# Nanobody substitutions against a STAS-like domain-containing protein

The target was a STAS-like domain-containing protein from Alteromonadales, possibly a single domain of it: MSEGIMEYKINLAKDFSEFPFGRYKDTDGEFTGEAFREDHLRPILIKIKSEDTLLIDLADVAIGIGSSFLNESFAGAVKKGYIDKESFLKILKIKCDDDLYEKEIKEYIIDATMNKNARS

The starting nanobody: QVQLQESGGGLVQAGGSLRLSCAASGGVSNIYLMAWFRQAPGKAREFAAGIHIDRNGKDYEDSVKGRFTISRDNAKNTMYLQMNSLKPEDTAVYYCAALRVKKRGGHSSRQKKVYWGKGTQVTVSS

Co-folded model of the target and the binder:
Amino acid sequence: MSEGIMEYKINLAKDFSEFPFGRYKDTDGEFTGEAFREDHLRPILIKIKSEDTLLIDLADVAIGIGSSFLNESFAGAVKKGYIDKESFLKILKIKCDDDLYEKEIKEYIIDATMNKNARS
Amino acid sequence: QVQLQESGGGLVQAGGSLRLSCAASGGVSNIYLMAWFRQAPGKAREFAAGIHIDRNGKDYEDSVKGRFTISRDNAKNTMYLQMNSLKPEDTAVYYCAALRVKKRGGHSSRQKKVYWGKGTQVTVSS
């Protein structure tokens, strides 16, 4: 018996912010990488299956997106253990007018290392 | 409504310094973020540095981190960008941007609006 494949979608500008900025909520405000990771990415990433996809649509962001935001949100999800990097790269799709953000995001994910609790 | 006036641009040799200013006037009470963007000839406008108004958090693009310092004078509603160790690749028009969120009384709807300055030229000669 097969279950339906899920195609999750987030439009960064419409669903979150037209100007995503910074890393941490306590210093950089509501529209930060931490906020996007915890409020929009995490609920999807902890339940997403290998056949599913997550499309992040960046096309409507009116202002360029800073590297701190991209790193904290996407690489941060790997570092927090919400998804491993190989799974994330498999399911993640980026919609943008050019491929520079997609390359940047994927590089941050590849370079991320999951933070470990003390257990050996 | 919100008006932004940049100043402090100019020609400087590599390794030199400049300080940009952005004075905000008009309806400044709802501004939550101010930032510097830059646009080199033939390139898209890119984020350089930003500061959260209430929380004073600061962020920088990796290419300028350690060389540029953003700051703000609340009394003057003025944002500054101290640019040190300038490189030819820093040559661009630098734009001040201000973002505000408009809240309506009993409604939960929000409007986000970006205000731009006219830009100030920074040219770094080799």
């Amino acid at each position: 018996m097969s279950e339906g494949i899920m195609e999750y979608k987030i439009n960064l500008a419409k669903d979150f912010s037209e100007f995503p900025f910074g890393r941490y909520k306590d210093t950089d405000g509501e529209f930060t990488g931490e906020a996007f990771r915890e409020d929009h990415l995490r609920p999807i990433l902890i339940k997403i299956k290998s056949e599913d996809t997550l499309l992040i649509d960046l096309a409507d962001v009116a202002i360029g997106i800073g590297s701190s935001f991209l790193n904290e949100s996407f690489a941060g999800a790997v570092k927090k253990g919400y998804i491993d990097k190989e799974s994330f790269l498999k399911i993640l799709k980026i919609k943008c007018d050019d491929d520079l953000y997609e390359k940047e995001i994927k590089e941050y994910i590849i370079d991320a290392t999951m933070n470990k609790n003390a257990r050996s | 409504q919100v008006q932004l006036q940049e100043s402090g641009g100019g020609l400087v040799q590599a390794g030199g310094s400049l300080r940009l200013s952005c004075a905000a006037s008009g309806g400044v009470s709802n501004i939550y973020l101010m930032a510097w963007f830059r646009q080199a000839p033939g390139k898209a406008r890119e984020f350089a540095a930003g500061i959260h108004i209430d929380r004073n958090g600061k962020d920088y693009e990796d290419s300028v981190k350690g060389r540029f310092t953003i700051s703000r004078d609340n009394a003057k509603n003025t944002m500054y960008l101290q640019m040190n160790s300038l490189k030819p690749e820093d040559t661009a028009v630098y734009y001040c941007a201000a973002l505000r969120v408009k809240k309506r009384g009993g409604h939960s709807s929000r409007q986000k609006k970006v205000y731009w300055g006219k830009g100030t030229q920074v040219t770094v000669s080799s």

The site combined target Phe19, Phe21, Phe31 and Ile63 with a polar stretch from Lys25 to Glu30 and the helical Ser67 and Ser68. The nanobody met it with all three CDRs and part of its framework. Numbering is sequential along each chain, and all substitutions are the binder's. Structures and binding effects alike were computed, so they are plausible estimates rather than measurements.

1. With p.Tyr32Thr + p.Gly50Pro + p.Gly57Asp, predicted affinity was much lower than for the starting design, which remained the template. In CDR2, Gly50 had grazed target Phe21 and Gly57 had shared a backbone hydrogen bond with target Thr27; Tyr32 in CDR1 had no consistent partner. The variant could not be placed reliably, perhaps because replacing the glycines strained the backbone.

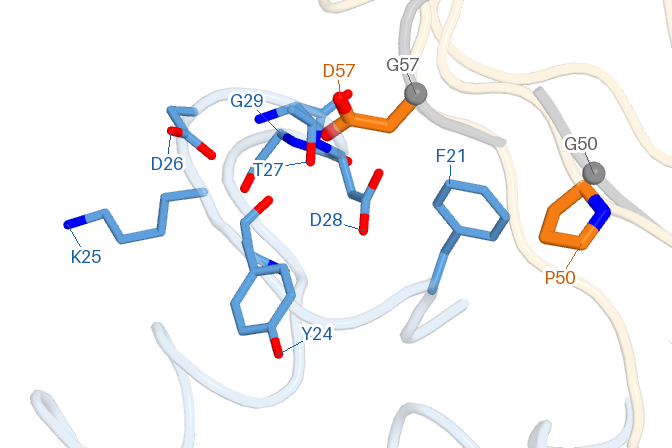
Substitutions p.Gly57Asp and p.Gly50Pro overlaid on the template pose near target Phe21 and Thr27, with old side chains gray, new ones orange and target residues blue. Throughout, dashed lines are the polar contacts of just the one model drawn; the discussion ignores those that don't recur across predictions.

2. The variant p.Leu33Ser + p.Gly50Asn was predicted to bind far more weakly. Leu33 in CDR1 had rested against target Phe19 and Phe21, with Gly50 beside the latter ring. Polar side chains probably suited this aromatic surface poorly, and no convincing binding mode emerged.

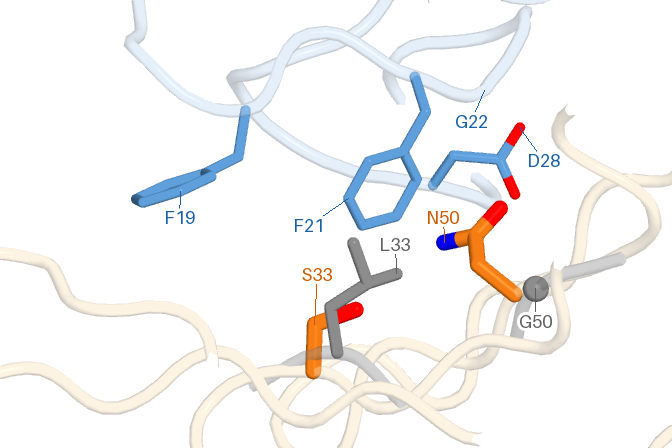
Substitutions p.Leu33Ser and p.Gly50Asn with target Phe19 and Phe21.

3. The single substitution p.Leu99Phe gave higher predicted affinity and became the template. This CDR3 position touched target Phe19 and Ile63 both before and after. Since the partners were the same, the larger, flatter ring presumably filled the hydrophobic space more completely.

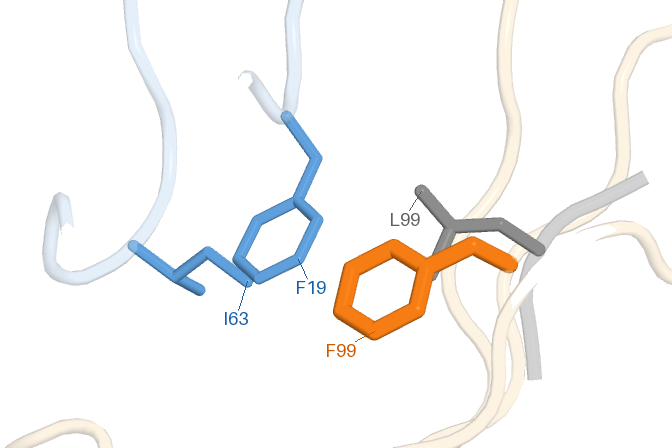
Substitution p.Leu99Phe with target Phe19 and Ile63.

4. For p.His52Lys + p.Asp59Phe + p.Lys112Phe, predicted affinity was much lower. In CDR2, His52 had lain against target Asp28 and Gly29, while Asp59 had contacted target Phe21 and Gly22 and hydrogen-bonded to Ser68. Lys112 in CDR3 had no regular contact. Phenylalanine could not replace the aspartate's hydrogen bond, one possible reason the complex became uncertain.

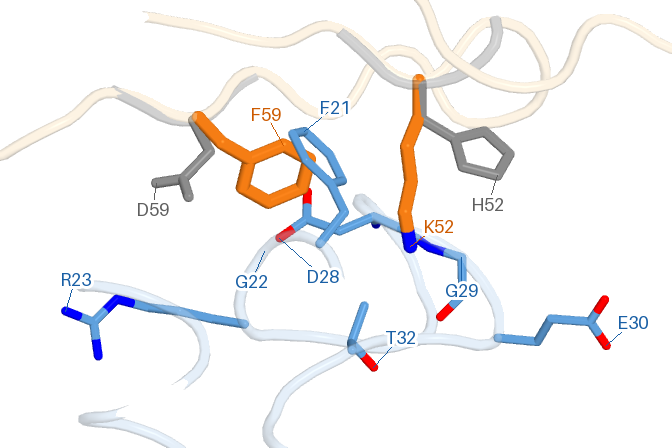
Substitutions p.His52Lys and p.Asp59Phe on the template pose, near target Phe21, Gly22 and Asp28.

5. Combining p.Tyr32Phe + p.Leu33Asn + p.Asn56Tyr made predicted affinity far lower. In this template Tyr32 touched target Phe31 and hydrogen-bonded to the Phe19 backbone, whereas Asn56 in CDR2 only brushed target Thr27. The variant lost the hydroxyl at 32 and put an amide where Leu33 had met two rings. Either may have hurt, but there was no dependable pose to inspect.

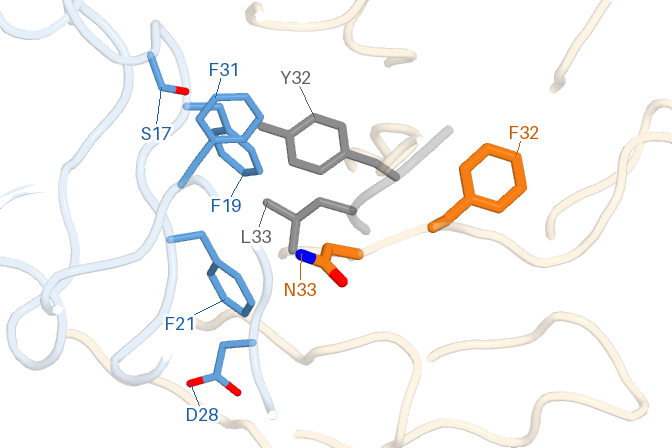
Substitutions p.Leu33Asn and p.Tyr32Phe with target Phe19, Phe21 and Phe31.

6. The pair p.Tyr32Phe + p.Arg55Asn was predicted to bind much more weakly. Arg55 in CDR2 had stretched along target Thr27 and Gly29 to hydrogen-bond with the Lys25 backbone. Asparagine offers less aliphatic surface for such packing, but the Tyr32 hydroxyl went too, so the poorly defined complex could reflect either change.

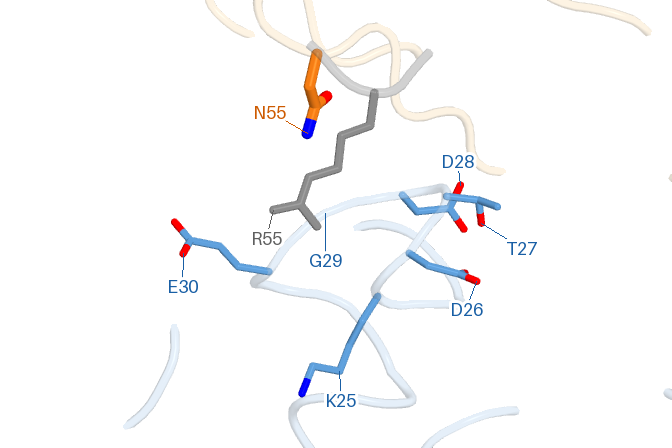
Substitution p.Arg55Asn with target Lys25, Thr27 and Gly29.

7. With p.Leu33Tyr + p.Gly50Ile + p.Asp59Ala, predicted affinity was far lower. All three positions had bordered target Phe21. Added bulk at 33 and 50 may have crowded that ring, and alanine could not hydrogen-bond to target Ser68. The nanobody found no clear seat.

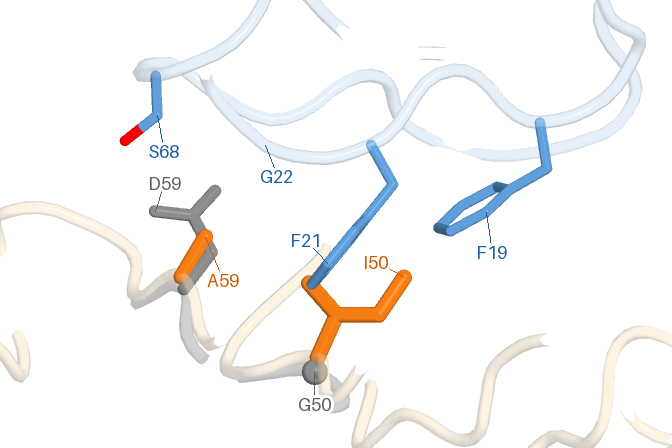
Substitutions p.Asp59Ala and p.Gly50Ile on the template pose, near target Phe21 and Ser68.

8. The variant p.Leu33Met + p.Asp59Glu had much lower predicted affinity. Both substitutions preserved chemical character, hydrophobic beside target Phe19 and Phe21 and acidic beside target Ser68, yet no trustworthy arrangement remained. Side-chain length or shape therefore seemed to matter at one or both positions.

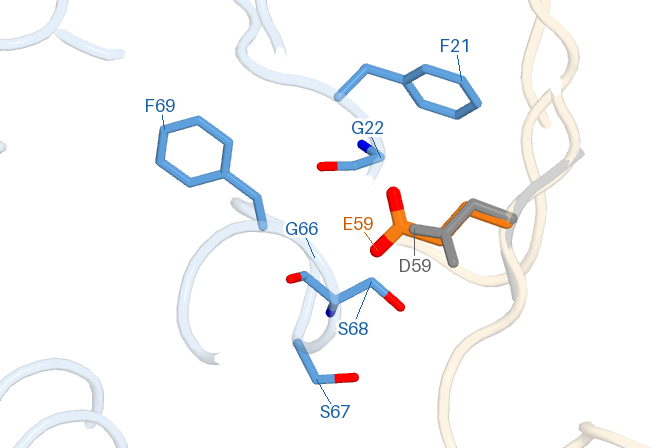
Substitution p.Asp59Glu on the template pose, near target Phe21, Gly22 and Ser68.

9. Carrying p.Gly50Gln + p.Arg55Gly + p.Phe99Ile, the nanobody was predicted to bind far more weakly. It gained a side chain next to target Phe21, lost the one along target Thr27, and gave up the ring against target Phe19 and Ile63. Any of these could have left its placement unresolved.

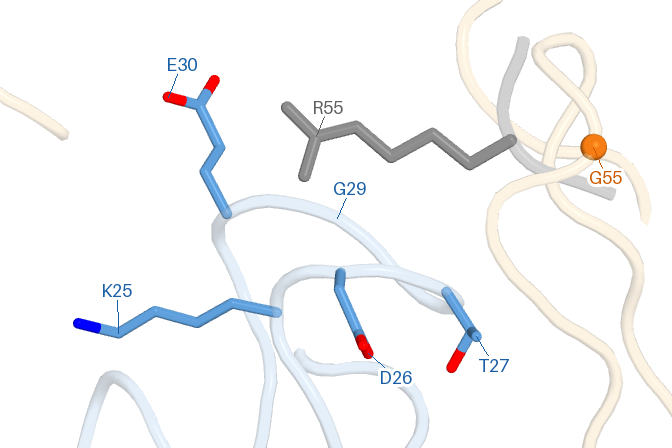
Substitution p.Arg55Gly on the template pose, near target Lys25, Thr27 and Gly29.

10. On its own, p.Lys112Arg left predicted affinity about the same and was not kept. Arginine reached target Ser17 and Phe31, where lysine had made no lasting contact, but these additions apparently contributed little.

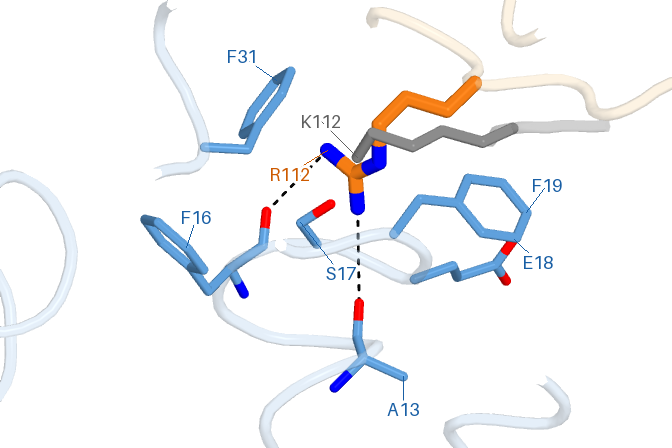
Substitution p.Lys112Arg with target Ser17 and Phe31.

11. For p.Tyr32Ser + p.Phe99Tyr, predicted affinity was much lower. The nanobody shifted, and Ser32 kept neither the packing against target Phe31 nor the bond to the Phe19 backbone. Tyr99 still met target Phe19 but lost Ile63. Removing one ring, or adding a hydroxyl to the other in hydrophobic surroundings, could have disturbed the fit.

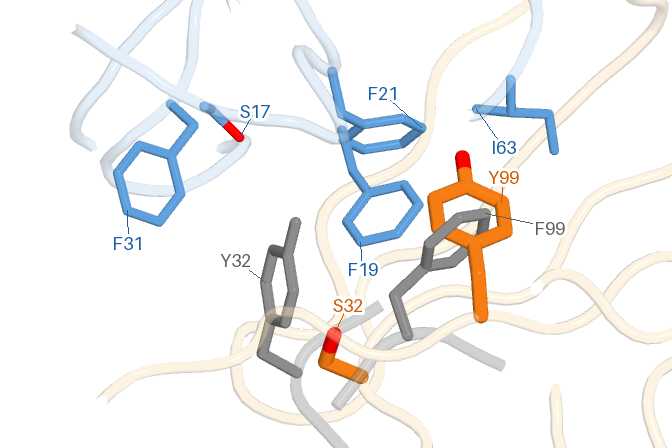
Substitutions p.Phe99Tyr and p.Tyr32Ser with target Phe19, Phe31 and Ile63.

12. The pair p.Leu33Ile + p.Arg55Leu was predicted to bind more tightly, and both substitutions joined Phe99 in the template. Ile33 retained the contacts with target Phe19 and Phe21. Leu55 stayed against target Thr27 but gave up Gly29 and the Lys25 hydrogen bond, which was evidently dispensable here. Either aliphatic side chain may have fitted more snugly; their effects were not separated.

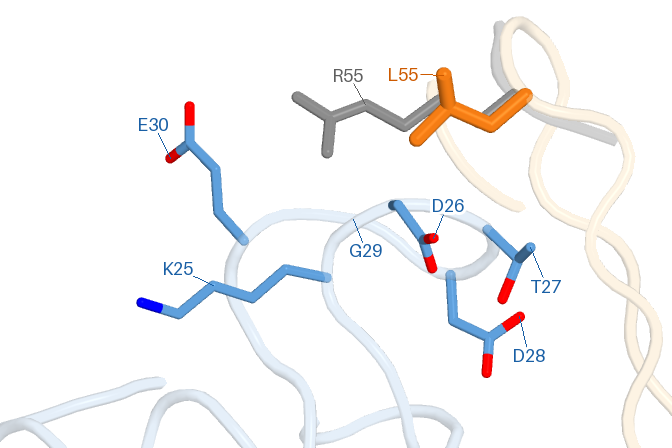
Substitution p.Arg55Leu with target Lys25, Thr27 and Gly29.

13. The single substitution p.Leu55His made predicted affinity far lower. Histidine contacted target Gly29 instead of Thr27, the nanobody moved, and its framework Trp116 lost target Ile63. Aliphatic packing against the threonine, which both arginine and leucine could supply, may have helped to orient the whole binder.

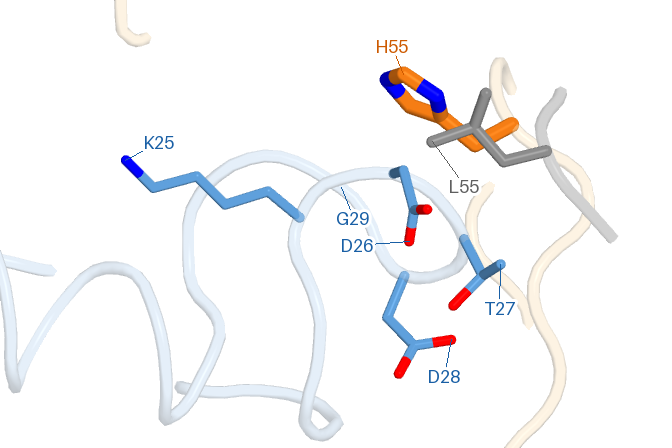
Substitution p.Leu55His with target Thr27 and Gly29.

14. The variant p.Tyr32Gln + p.Gly50Tyr was predicted to bind much more weakly. It removed the ring that had leaned on target Phe31 and inserted one beside target Phe21, where there was probably little room. No credible complex was obtained.

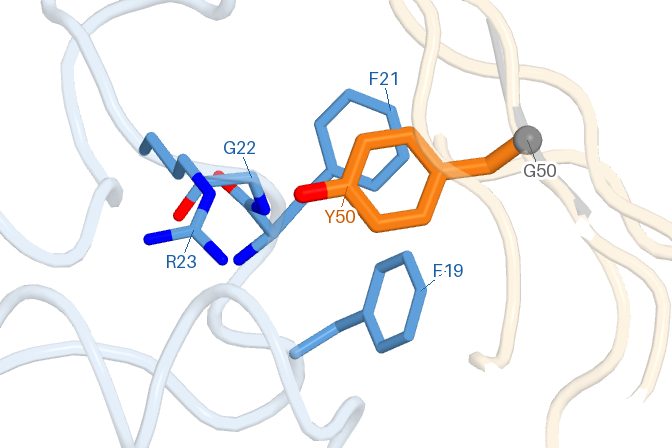
Substitution p.Gly50Tyr on the template pose, near target Phe19 and Phe21.

15. With p.Gly50Leu + p.Lys58Leu + p.Asp59Tyr, predicted affinity was far lower. Lys58 in CDR2 had only skimmed target Asp28. Crowding around target Phe21 and loss of the carboxylate facing Ser68 were likelier causes, although the modelled geometry was too uncertain to tell.

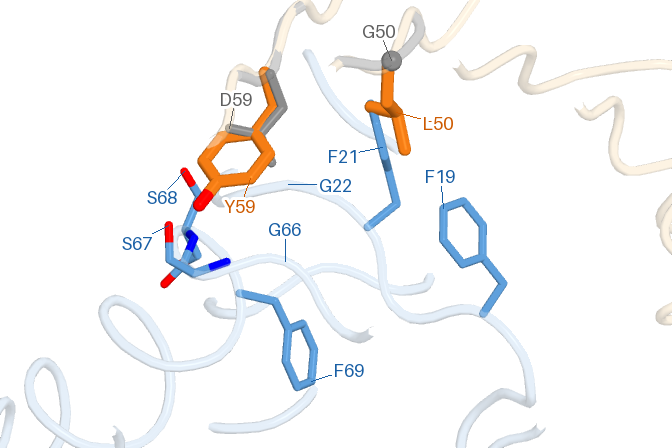
Substitutions p.Asp59Tyr and p.Gly50Leu on the template pose, near target Phe21 and Ser68.

16. Combining p.His52Ser + p.Asp54Pro + p.Ser109Arg gave higher predicted affinity, and all three entered the template. Ser52 touched target Asp28 as histidine had, while positions 54 in CDR2 and 109 in CDR3 had no persistent contact before or after. The new contacts lay elsewhere: binder Tyr32 met target Gly29 and hydrogen-bonded to the Glu30 backbone, and binder Val101 reached target Phe31. A smaller residue at 52 or a stiffer backbone at 54 may have let the loops settle, but no substitution was tested alone.

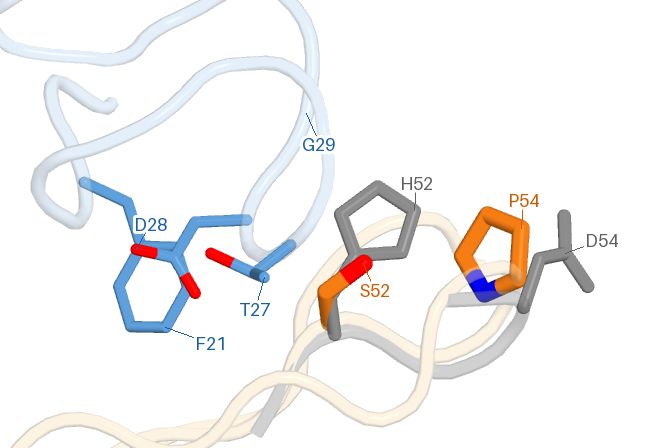
Substitutions p.His52Ser and p.Asp54Pro with target Thr27, Asp28 and Gly29.

17. For p.Asn56Gly + p.Arg100Ser + p.Lys112Arg, predicted affinity was essentially unchanged, and the template stood. Position 56 still just grazed target Thr27, and position 100 in CDR3 remained without a stable partner. Arg112 kept lysine's contact with target Phe31 and added a hydrogen bond to the Phe16 backbone, with no evident net benefit.

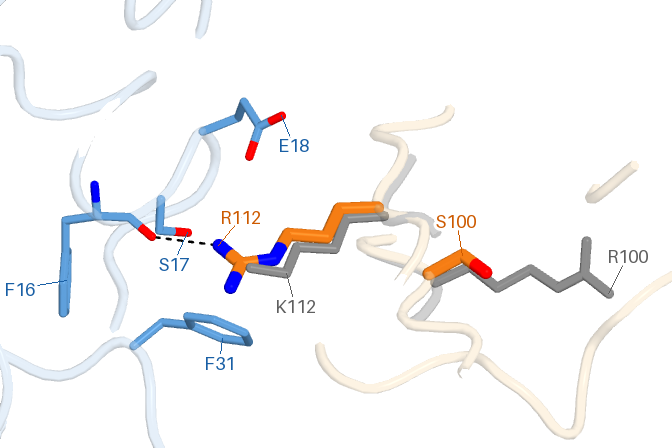
Substitutions p.Lys112Arg and p.Arg100Ser with target Phe16 and Phe31.

The best design carried p.Leu33Ile + p.His52Ser + p.Asp54Pro + p.Arg55Leu + p.Leu99Phe + p.Ser109Arg. It had a confidently modelled interface and was predicted to bind far more tightly than the starting nanobody.

Its sequence: QVQLQESGGGLVQAGGSLRLSCAASGGVSNIYIMAWFRQAPGKAREFAAGISIPLNGKDYEDSVKGRFTISRDNAKNTMYLQMNSLKPEDTAVYYCAAFRVKKRGGHSRRQKKVYWGKGTQVTVSS

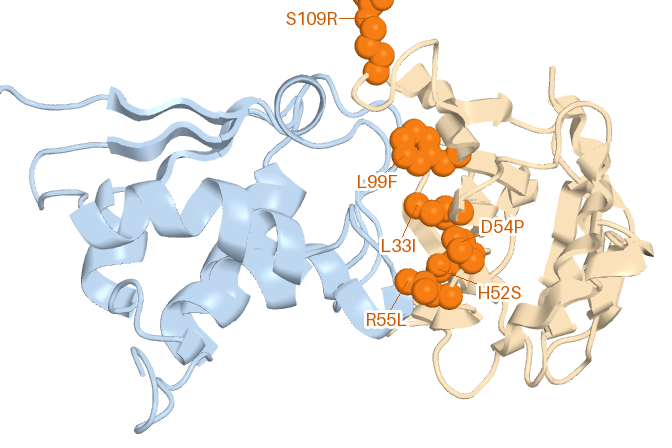
The final complex, with the target pale blue, the binder pale orange and side chains that differ from the start as orange spheres.

The predictions favored a close hydrophobic cover over target Phe19, Phe21 and Ile63. The binder supplied it with phenylalanine at 99, a branched aliphatic residue at 33, and the unvaried framework Phe37, Phe47 and Trp116. Binder Tyr32, Phe99 and Val101 gathered around target Phe31, with lysine or arginine serving about equally at 112.

Along the polar edge, the favored binder had leucine at 55 and the Gly57 backbone against target Thr27, serine at 52 in company with Pro54 and Arg109, and the short Asp59 bonded to target Ser68. Binder Glu61 hydrogen-bonded to target Ser67 and binder Arg110 formed a salt bridge with target Glu30, though neither was probed.

The predictions argued most directly against histidine at 55. They also disfavored every variant that replaced Tyr32, Gly50 or Asp59, or made position 33 polar. Those substitutions always came with others, so the case against each one alone was less certain.